# Recognition of ThiS by a Nanobody: A Study in Successive Mutations

The target is the thiamine biosynthesis protein ThiS from *Aeromicrobium*, possibly shown as a single domain.

Target sequence: MTAGHISIVLDGTPTKVPAGSTLRETIARHIDRELDASSAPIDGGRLGVAVAVDGMVVPRGDWHDHLMVDGAAVDVVTATQGG

Starting nanobody, numbered sequentially along the chain: QVQLVESGGGLVQAGGSLRLSCAVSGRISSNDAMGWFRQAPGKEREFVATIEASGGSTLYADSVKGRFTISRDTAKNMVFLQMNSLKIEDTALYYCAVIDFDYDDGYPGGDPKIYWGQGTQVTVSS

Co-folded model of the target and the binder:
Amino acid sequence: MTAGHISIVLDGTPTKVPAGSTLRETIARHIDRELDASSAPIDGGRLGVAVAVDGMVVPRGDWHDHLMVDGAAVDVVTATQGG
Amino acid sequence: QVQLVESGGGLVQAGGSLRLSCAVSGRISSNDAMGWFRQAPGKEREFVATIEASGGSTLYADSVKGRFTISRDTAKNMVFLQMNSLKIEDTALYYCAVIDFDYDDGYPGGDPKIYWGQGTQVTVSS
Repeated sequence: MTAGHISIVLDGTPTKVPAGSTLRETIARHIDRELDASSAPIDGGRLGVAVAVDGMVVPRGDWHDHLMVDGAAVDVVTATQGG
Repeated sequence: QVQLVESGGGLVQAGGSLRLSCAVSGRISSNDAMGWFRQAPGKEREFVATIEASGGSTLYADSVKGRFTISRDTAKNMVFLQMNSLKIEDTALYYCAVIDFDYDDGYPGGDPKIYWGQGTQVTVSS
């Protein structure tokens, strides 16, 4: 079987991502932000999210090596927009 | 110095309903989220539901979507979890949580801080 896409559930929506994707890549795409190697926004601002995978909170420092697995449930809790 | 007090847990038959309450005291920013997590015996704590402190947006774990409803009382600084169609696998210690997105951990981008209550037990029997 050649590499392709896997299906995850992202904020309740079935979403295809490339096989071998990390959580960092998945979150960056979902929130439309560029993240550096330490998963910090390149623009220097606050990230404003908390992420759970299969119900367990994954700290930002672990995103770069957390591989997406077919069927994973990813929930992204986003800060309310500032006023 | 956020304090969280859960109530409403108990024993219920499968298919039944319970409503959990959480009283939140201390400073809460409009930028925070409030929610519920749960921990079954032998498992790690898992996400159940969140609601923005402003009362707008909600998010649910896939396993509870359609059965659980999170809500809040804007005047009393309380958050609730209505749990319907309960299943044996919903048995867990349920924790109220506040997620502080403004917390400064000293790193660019910053991780939020999560404040936890002591939990309220929900036991679903067949």

Every structure and every binding effect described here was computed, and none was measured.

## Round 1: L59I/F101Y

The starting design was the first parent, the name used here for the running best. L59 sits in CDR2 and F101 in CDR3 of the binder. No reliable picture of the parent's interface was available, so the old contacts of both residues were unknown. The first mutation moved the branch point of an aliphatic side chain; the second added a hydroxyl to an aromatic ring.

Introduce L59I/F101Y and what you get is a predicted decline in binding. The parent was kept. The new contacts could not be modelled reliably either, so the structures did not explain the result.

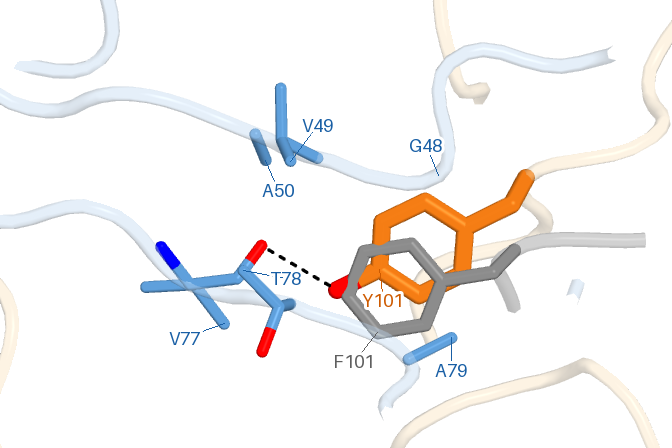
F101Y in close-up, with the old side chain in gray, the new one in orange and target residues G48, V49, A50, V77, T78 and A79 in blue. Each close-up shows one of several predicted models, with close polar atoms joined by dashes; the description keeps to bonds found in a majority of the models.

## Round 2: L59F/P112A

L59 was changed again, this time to a larger aromatic residue, while P112 in CDR3 was cut down to alanine. The parent's contacts at both positions were still unresolved.

With L59F/P112A, the binder was expected to bind less tightly, and the parent stayed in place. No dependable contacts emerged for F59 or A112, and the two mutations could not be separated.

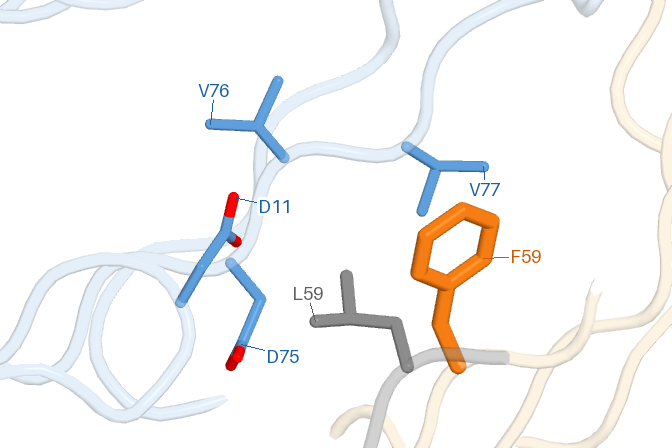
L59F in close-up, with target residues D11, D75, V76 and V77.

## Round 3: E52Q/Y103W

E52 lies in CDR2 and Y103 in CDR3. E52Q replaced a negatively charged side chain with a neutral amide of nearly the same size, and Y103W exchanged one aromatic residue for a larger one. What the old residues touched was again unknown.

The likely effect of E52Q/Y103W was stronger binding, by prediction, and both mutations were carried into a new parent. An interface could now be modelled. The Q52 side chain hydrogen-bonded to the backbone of target T78 and packed against T80, whereas W103 made no lasting contact with the target. A neutral amide, able to hydrogen-bond without bringing a charge, may have suited this strand edge, but the pair was not tested apart.

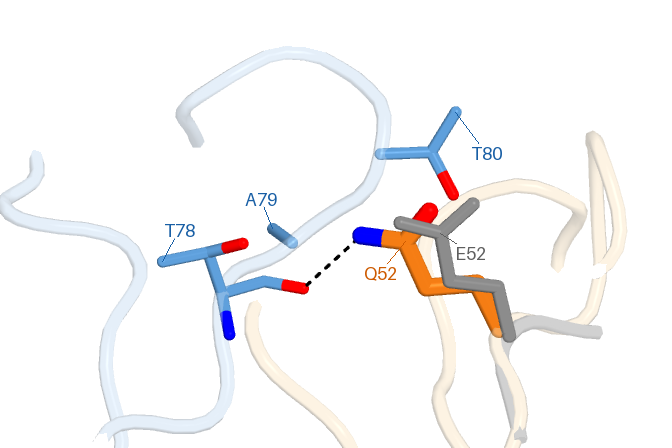
E52Q in close-up, with target residues T78, A79 and T80.

## Round 4: S54N/L59A/D102P

In the new parent, S54 of CDR2 packed against target T80. L59 lay against D11, D75, V76 and V77, and D102 of CDR3 made only slight contact with R46. The mutations enlarged the first side chain, shortened the second and removed the charge of the third.

Introduce S54N/L59A/D102P and what you get is a large predicted decline in binding; the parent was retained. None of the three new residues had a trustworthy modelled contact. Alanine is probably too small to cover the surface that leucine had covered, though the other two changes may have contributed.

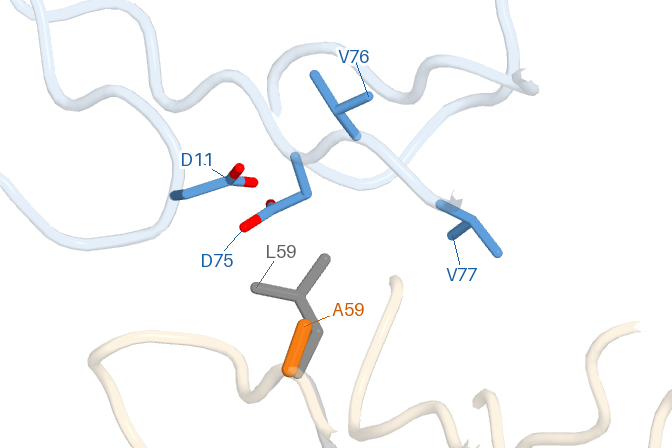
L59A in close-up, with target residues D11, D75, V76 and V77.

## Round 5: G106D/Y107N/G109A

All three positions are in CDR3. G106 had no steady contact with the target and Y107 only grazed R60. G109 made faint contacts with P41, G45, R46, L47 and R60.

With G106D/Y107N/G109A, the binder was expected to bind more tightly, and all three mutations entered the parent. A109 now formed a hydrogen bond from its backbone to R60, while D106 and N107 had no steady contacts. Nearby, D102 and P108 packed on R46, and P108 paired backbone to backbone with L47. I99 gave up its packing on V77. The gain may reflect the loop's firmer hold on R46, L47 and R60, but no single mutation can be credited.

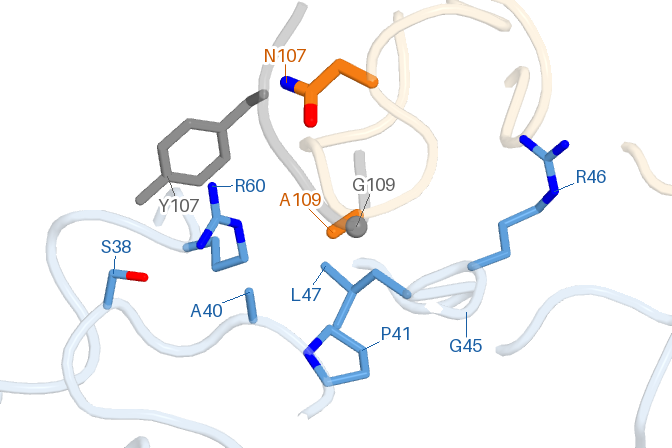
G109A and Y107N in close-up, with target residues S38, A40, P41, G45, R46, L47 and R60.

## Round 6: N31T/F101H

The side chain of N31, in CDR1, hydrogen-bonded to the backbone of T80. F101 packed across G48, V49, V77, T78 and A79 of the target. The mutations put a shorter hydroxyl side chain at 31 and a smaller, more polar ring at 101.

The likely effect of N31T/F101H was much weaker binding, again by prediction, so the parent remained. Neither new residue had a contact that could be modelled with confidence. Histidine's polarity probably suited the largely apolar surface under F101 poorly.

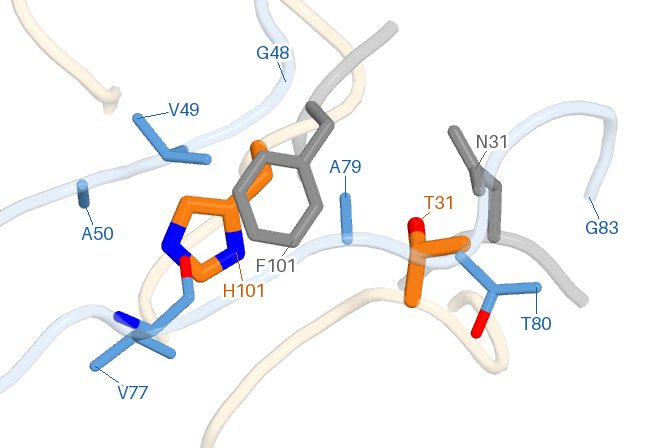
F101H and N31T in close-up, with target residues G48, V49, A50, V77, A79, T80 and G83.

## Round 7: I99L/A109G

I99 in CDR3 had light contact with A50 and V77. A109 held its backbone hydrogen bond to R60. I99L kept the size and apolar character of the side chain, while A109G reversed one of the mutations already in the parent.

Introduce I99L/A109G and what you get is a predicted decline in binding, and neither mutation was adopted. L99 made the same light contacts as I99, and G109 kept the bond to R60. F101 gained packing on A50, but N31 lost its hydrogen bond to the T80 backbone. That loss may have mattered, although the contacts at the mutated positions explain little.

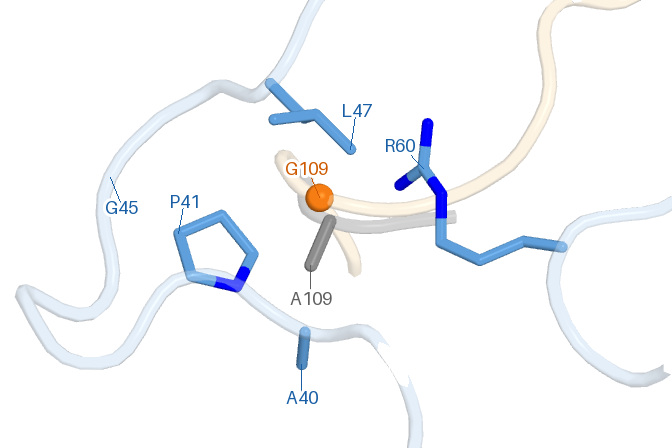
A109G in close-up, with target residues A40, P41, G45, L47 and R60.

## Round 8: Q52R/A109G

Q52 hydrogen-bonded through its side chain to T78, including the T78 backbone, and packed on T80. A109 again contributed its backbone bond to R60. Q52R introduced a longer, positively charged side chain.

With Q52R/A109G, the binder was expected to bind much less tightly, and the parent was unchanged. R52 still packed on T80 but lost both hydrogen bonds to T78, while G109 kept its bond to R60. N31 and S54 also lost their hydrogen bonds to T80, and S54 its packing there. The bulk and charge of arginine probably disturbed this polar edge.

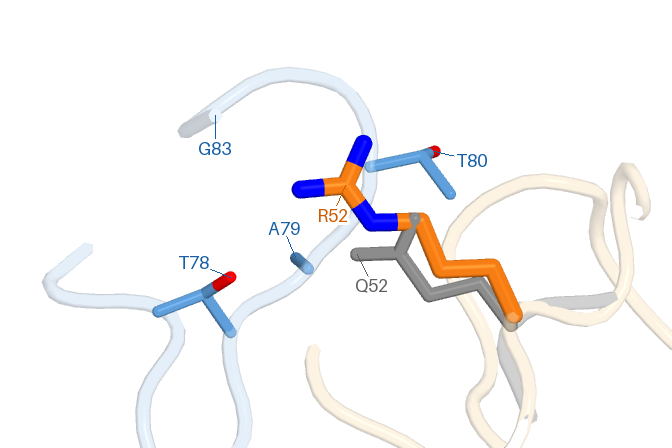
Q52R in close-up, with target residues T78, A79, T80 and G83.

## Round 9: L59K/F101Y/P112S

L59 packed on D11, D75, V76 and V77, F101 on G48, V49, V77, T78 and A79, and P112 on A50. All three mutations made the binder's side chains more polar, and L59K added a positive charge.

The likely effect of L59K/F101Y/P112S was much weaker binding, as computed, and the parent was kept. No contact of the three replacements could be placed reliably. The likeliest reason is that polar groups were introduced where the parent had relied on apolar packing; the nearby acids D11 and D75 did not make lysine a successful substitute.

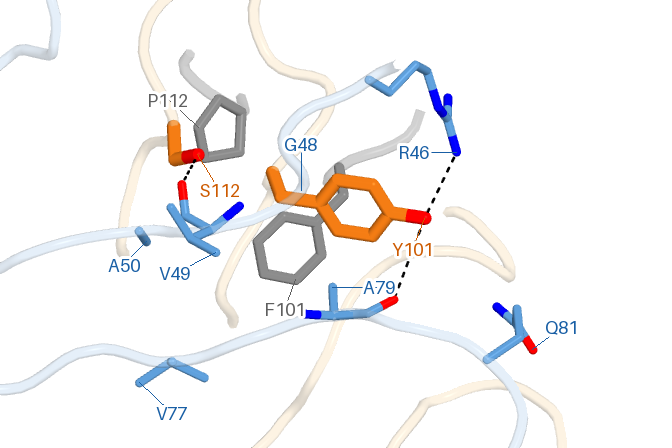
F101Y and P112S in close-up, with target residues R46, G48, V49, A50, V77, A79 and Q81.

## Round 10: S54N/L59Y/P108Q

S54 packed on T80 and gave it a backbone hydrogen bond. L59 covered D11, D75, V76 and V77. P108 packed on R46 and paired with the backbone of L47. The replacements were larger at 54, aromatic and polar at 59, and flexible and polar at 108.

Introduce S54N/L59Y/P108Q and what you get is a large predicted decline in binding, leaving the parent as before. The replacements had no well-defined contacts. Tyrosine's greater size and its hydroxyl probably fitted the leucine site poorly, but the three effects cannot be divided.

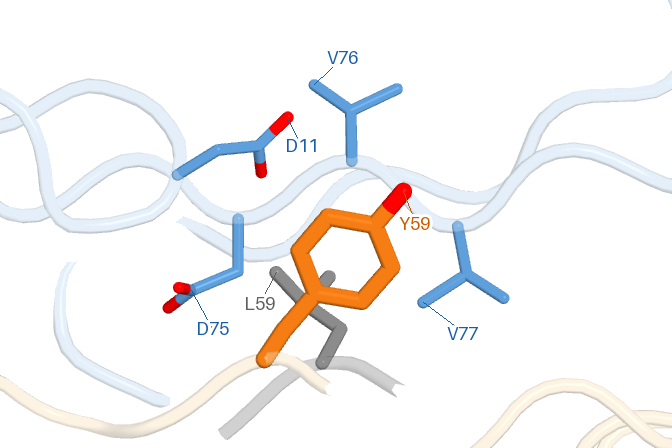
L59Y in close-up, with target residues D11, D75, V76 and V77.

## Round 11: P108Y/A109Y

These neighbors in CDR3 met the target through P108, on R46 and L47, and through A109, on R60. Both became large aromatic residues.

With P108Y/A109Y, the binder was expected to bind less tightly, so the parent stood. Y108 only skimmed R46 and L47, without the backbone pairing. Y109 kept the backbone bond to R60, and G110 gained one. Elsewhere, N31 lost its bond to T80 and D102 its packing on R46. Two bulky rings were probably too large for this close stretch of the interface.

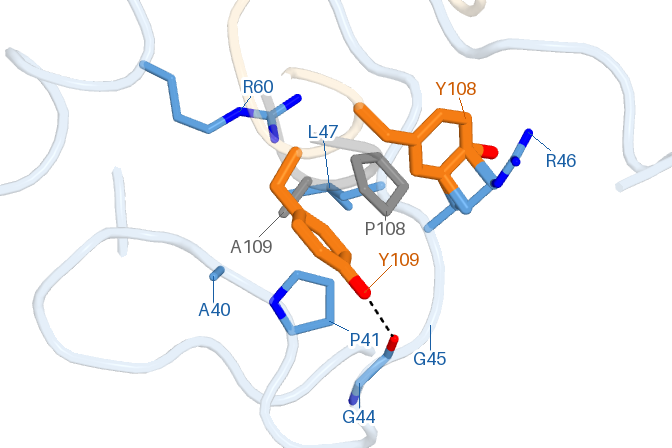
A109Y and P108Y in close-up, with target residues A40, P41, G44, G45, R46, L47 and R60.

## Round 12: D32E/S54G/D105N

D32 of CDR1 brushed T80, S54 both packed on T80 and hydrogen-bonded to it through its backbone, and D105 of CDR3 lay lightly against R46. The mutations lengthened one acid, removed a side chain and neutralized a second acid.

The likely effect of D32E/S54G/D105N was much weaker binding, according to the prediction, and none of the mutations was kept. E32 and G54 touched T80 only lightly, while N105 hydrogen-bonded to R46. F101 gained packing on A50 and I114 on V57, but L59 lost V77 and P108 its backbone pairing with L47. Losing a negative charge opposite R46 may have cost more than the new hydrogen bond returned.

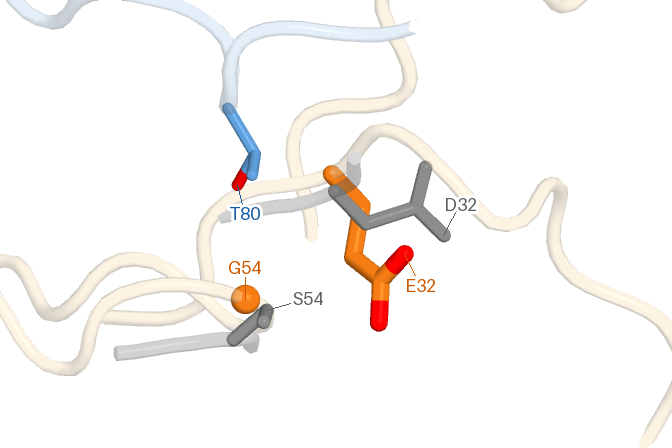
S54G and D32E in close-up, with target residue T80.

## Round 13: S54G/I99L/G110A

S54 still packed on T80 and bonded to it through its backbone, I99 lightly touched A50 and V77, and G110 lightly touched L47 and R60. The mutations removed a small polar side chain, rearranged an aliphatic one and added a methyl group.

Introduce S54G/I99L/G110A and what you get is a predicted improvement in binding, and all three became part of the parent. G54 retained only slight contact with T80, L99 touched the same residues as before, and A110 had no steady contact. P108 gained packing on G45. These changes do not clearly account for the improvement, particularly as S54G and I99L had each appeared in less favorable combinations.

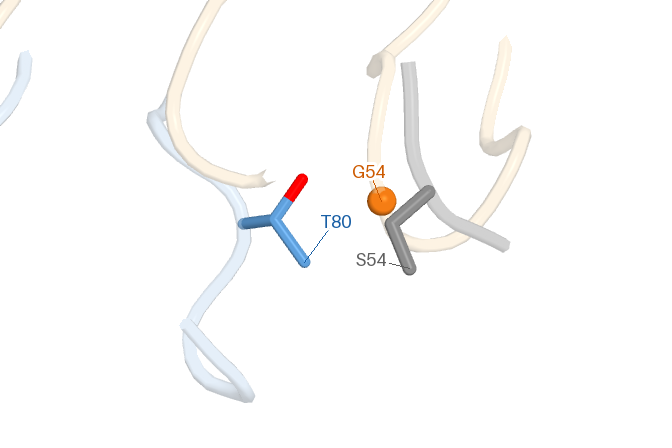
S54G in close-up, with target residue T80.

## Round 14: M34L/A109G

M34, in CDR1, had no steady contact with the target. A109 packed on A40 and R60 and kept its backbone bond to R60. The mutations swapped one apolar side chain for another and removed the alanine methyl.

With M34L/A109G, the binder was expected to bind less tightly, and the parent was retained. L34 also lacked steady contact. G109 preserved the hydrogen bond but lost the packing, a plausible cost of removing the methyl group, though M34L may have played a part.

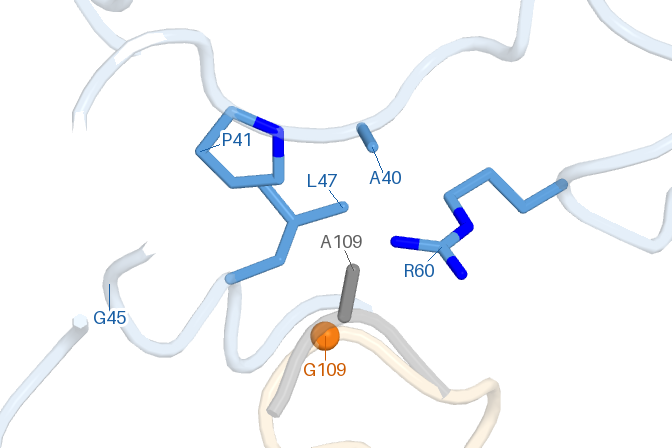
A109G in close-up, with target residues A40, P41, G45, L47 and R60.

## Round 15: L59N/D102E/D111Y

L59 packed on D11, D75, V76 and V77, and D102 formed a salt bridge with R46. D111, also in CDR3, packed on P59 and R60, and its side chain hydrogen-bonded to the R60 backbone. The mutations made position 59 polar, lengthened the acid at 102 and replaced the acid at 111 with an aromatic residue.

The likely effect of L59N/D102E/D111Y was much weaker binding, by prediction, and the parent did not change. None of the new residues could be assigned a dependable contact. A polar amide was probably a poor replacement for leucine, but all three sites had been in use.

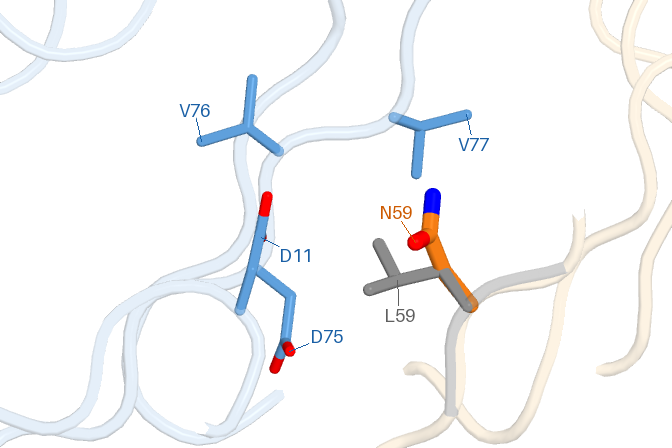
L59N in close-up, laid onto the earlier design's pose, with target residues D11, D75, V76 and V77.

## Round 16: Q52S/P108S

The Q52 side chain hydrogen-bonded to T78 and to the backbones of T78 and A79. P108 packed on G45 and R46 and paired with the backbone of L47. Both residues became serine, which is smaller and polar.

Introduce Q52S/P108S and what you get is a large predicted decline in binding, so neither mutation was carried forward. S52 only lightly touched T78, A79 and T80. S108 kept R46 and the backbone pairing but lost G45. S57 gained packing on Q81 and F101 on A50, while S30 lost its backbone hydrogen bond to T80. Serine at 52 was probably too short to replace glutamine's hydrogen bonds.

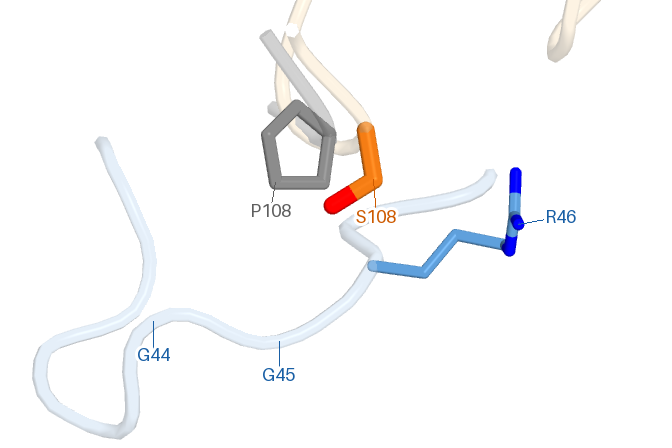
P108S in close-up, with target residues G44, G45 and R46.

## Round 17: Q52R/F101L/A110G

Q52 held its hydrogen bonds to T78 and A79, F101 packed on G48, V49, V77, T78 and A79, and A110 had no steady contact. The mutations brought back the charged arginine at 52, replaced the aromatic ring at 101 with a smaller aliphatic side chain, and returned 110 to glycine.

With Q52R/F101L/A110G, the binder was expected to bind much less tightly, and the parent was kept. No new contact at these positions could be modelled reliably. Leucine is apolar but lacks the flat aromatic ring, which may be what this surface favors.

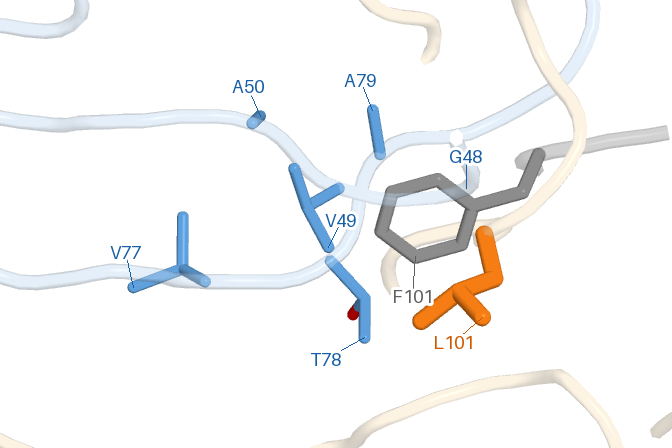
F101L in close-up, with target residues G48, V49, A50, V77, T78 and A79.

## The Final Design

The best design overall was the parent established in round 13, carrying E52Q, S54G, I99L, Y103W, G106D, Y107N, G109A and G110A. It was predicted to bind far better than the starting design, with moderate confidence in its modelled interface.

Final nanobody sequence: QVQLVESGGGLVQAGGSLRLSCAVSGRISSNDAMGWFRQAPGKEREFVATIQAGGGSTLYADSVKGRFTISRDTAKNMVFLQMNSLKIEDTALYYCAVLDFDWDDDNPAADPKIYWGQGTQVTVSS

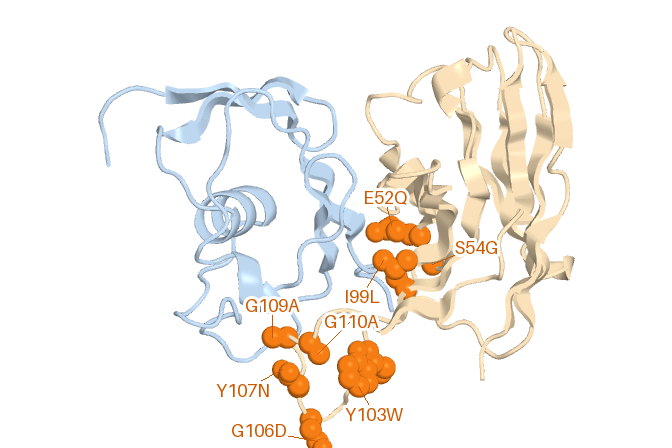
The whole final complex, with the target in pale blue, the binder in pale orange and the side chains that differ from the start shown as orange spheres.

## What ThiS Asks of a Binder

The predictions favor two apolar anchors. Binder position 59 faces D11, D75, V76 and V77, and leucine outlasted isoleucine, phenylalanine, alanine, lysine, tyrosine and asparagine. Position 101 covers G48, V49, V77, T78 and A79, where phenylalanine outlasted tyrosine, histidine and leucine. Every one of those replacements came with other mutations, so the preference is consistent but not isolated.

At position 52, a neutral side chain long enough to hydrogen-bond with T78 and A79 appears best. Glutamine entered with an improvement, while arginine and serine both appeared in much weaker combinations.

The arginines R46 and R60 call for a closely fitted CDR3. In the final model, D102 and D105 form salt bridges with R46, and D111 reaches the R60 backbone. The predictions favor keeping all three acids, and the unfavorable round with D102E suggests that charge alone may not suffice. Proline at 108 and alanine at 109 suit the stretch along G45, R46, L47, A40 and R60; larger or more polar residues at 108, and either glycine or tyrosine at 109, accompanied declines. Proline at 112, against A50, is also worth keeping.

Less is settled near T80. Asparagine at 54 twice accompanied large declines, while glycine there appeared in both a weaker and a stronger combination. The main things to avoid are polar or charged groups at 59 and 101, a positive charge at 52, and bulk at 108 and 109.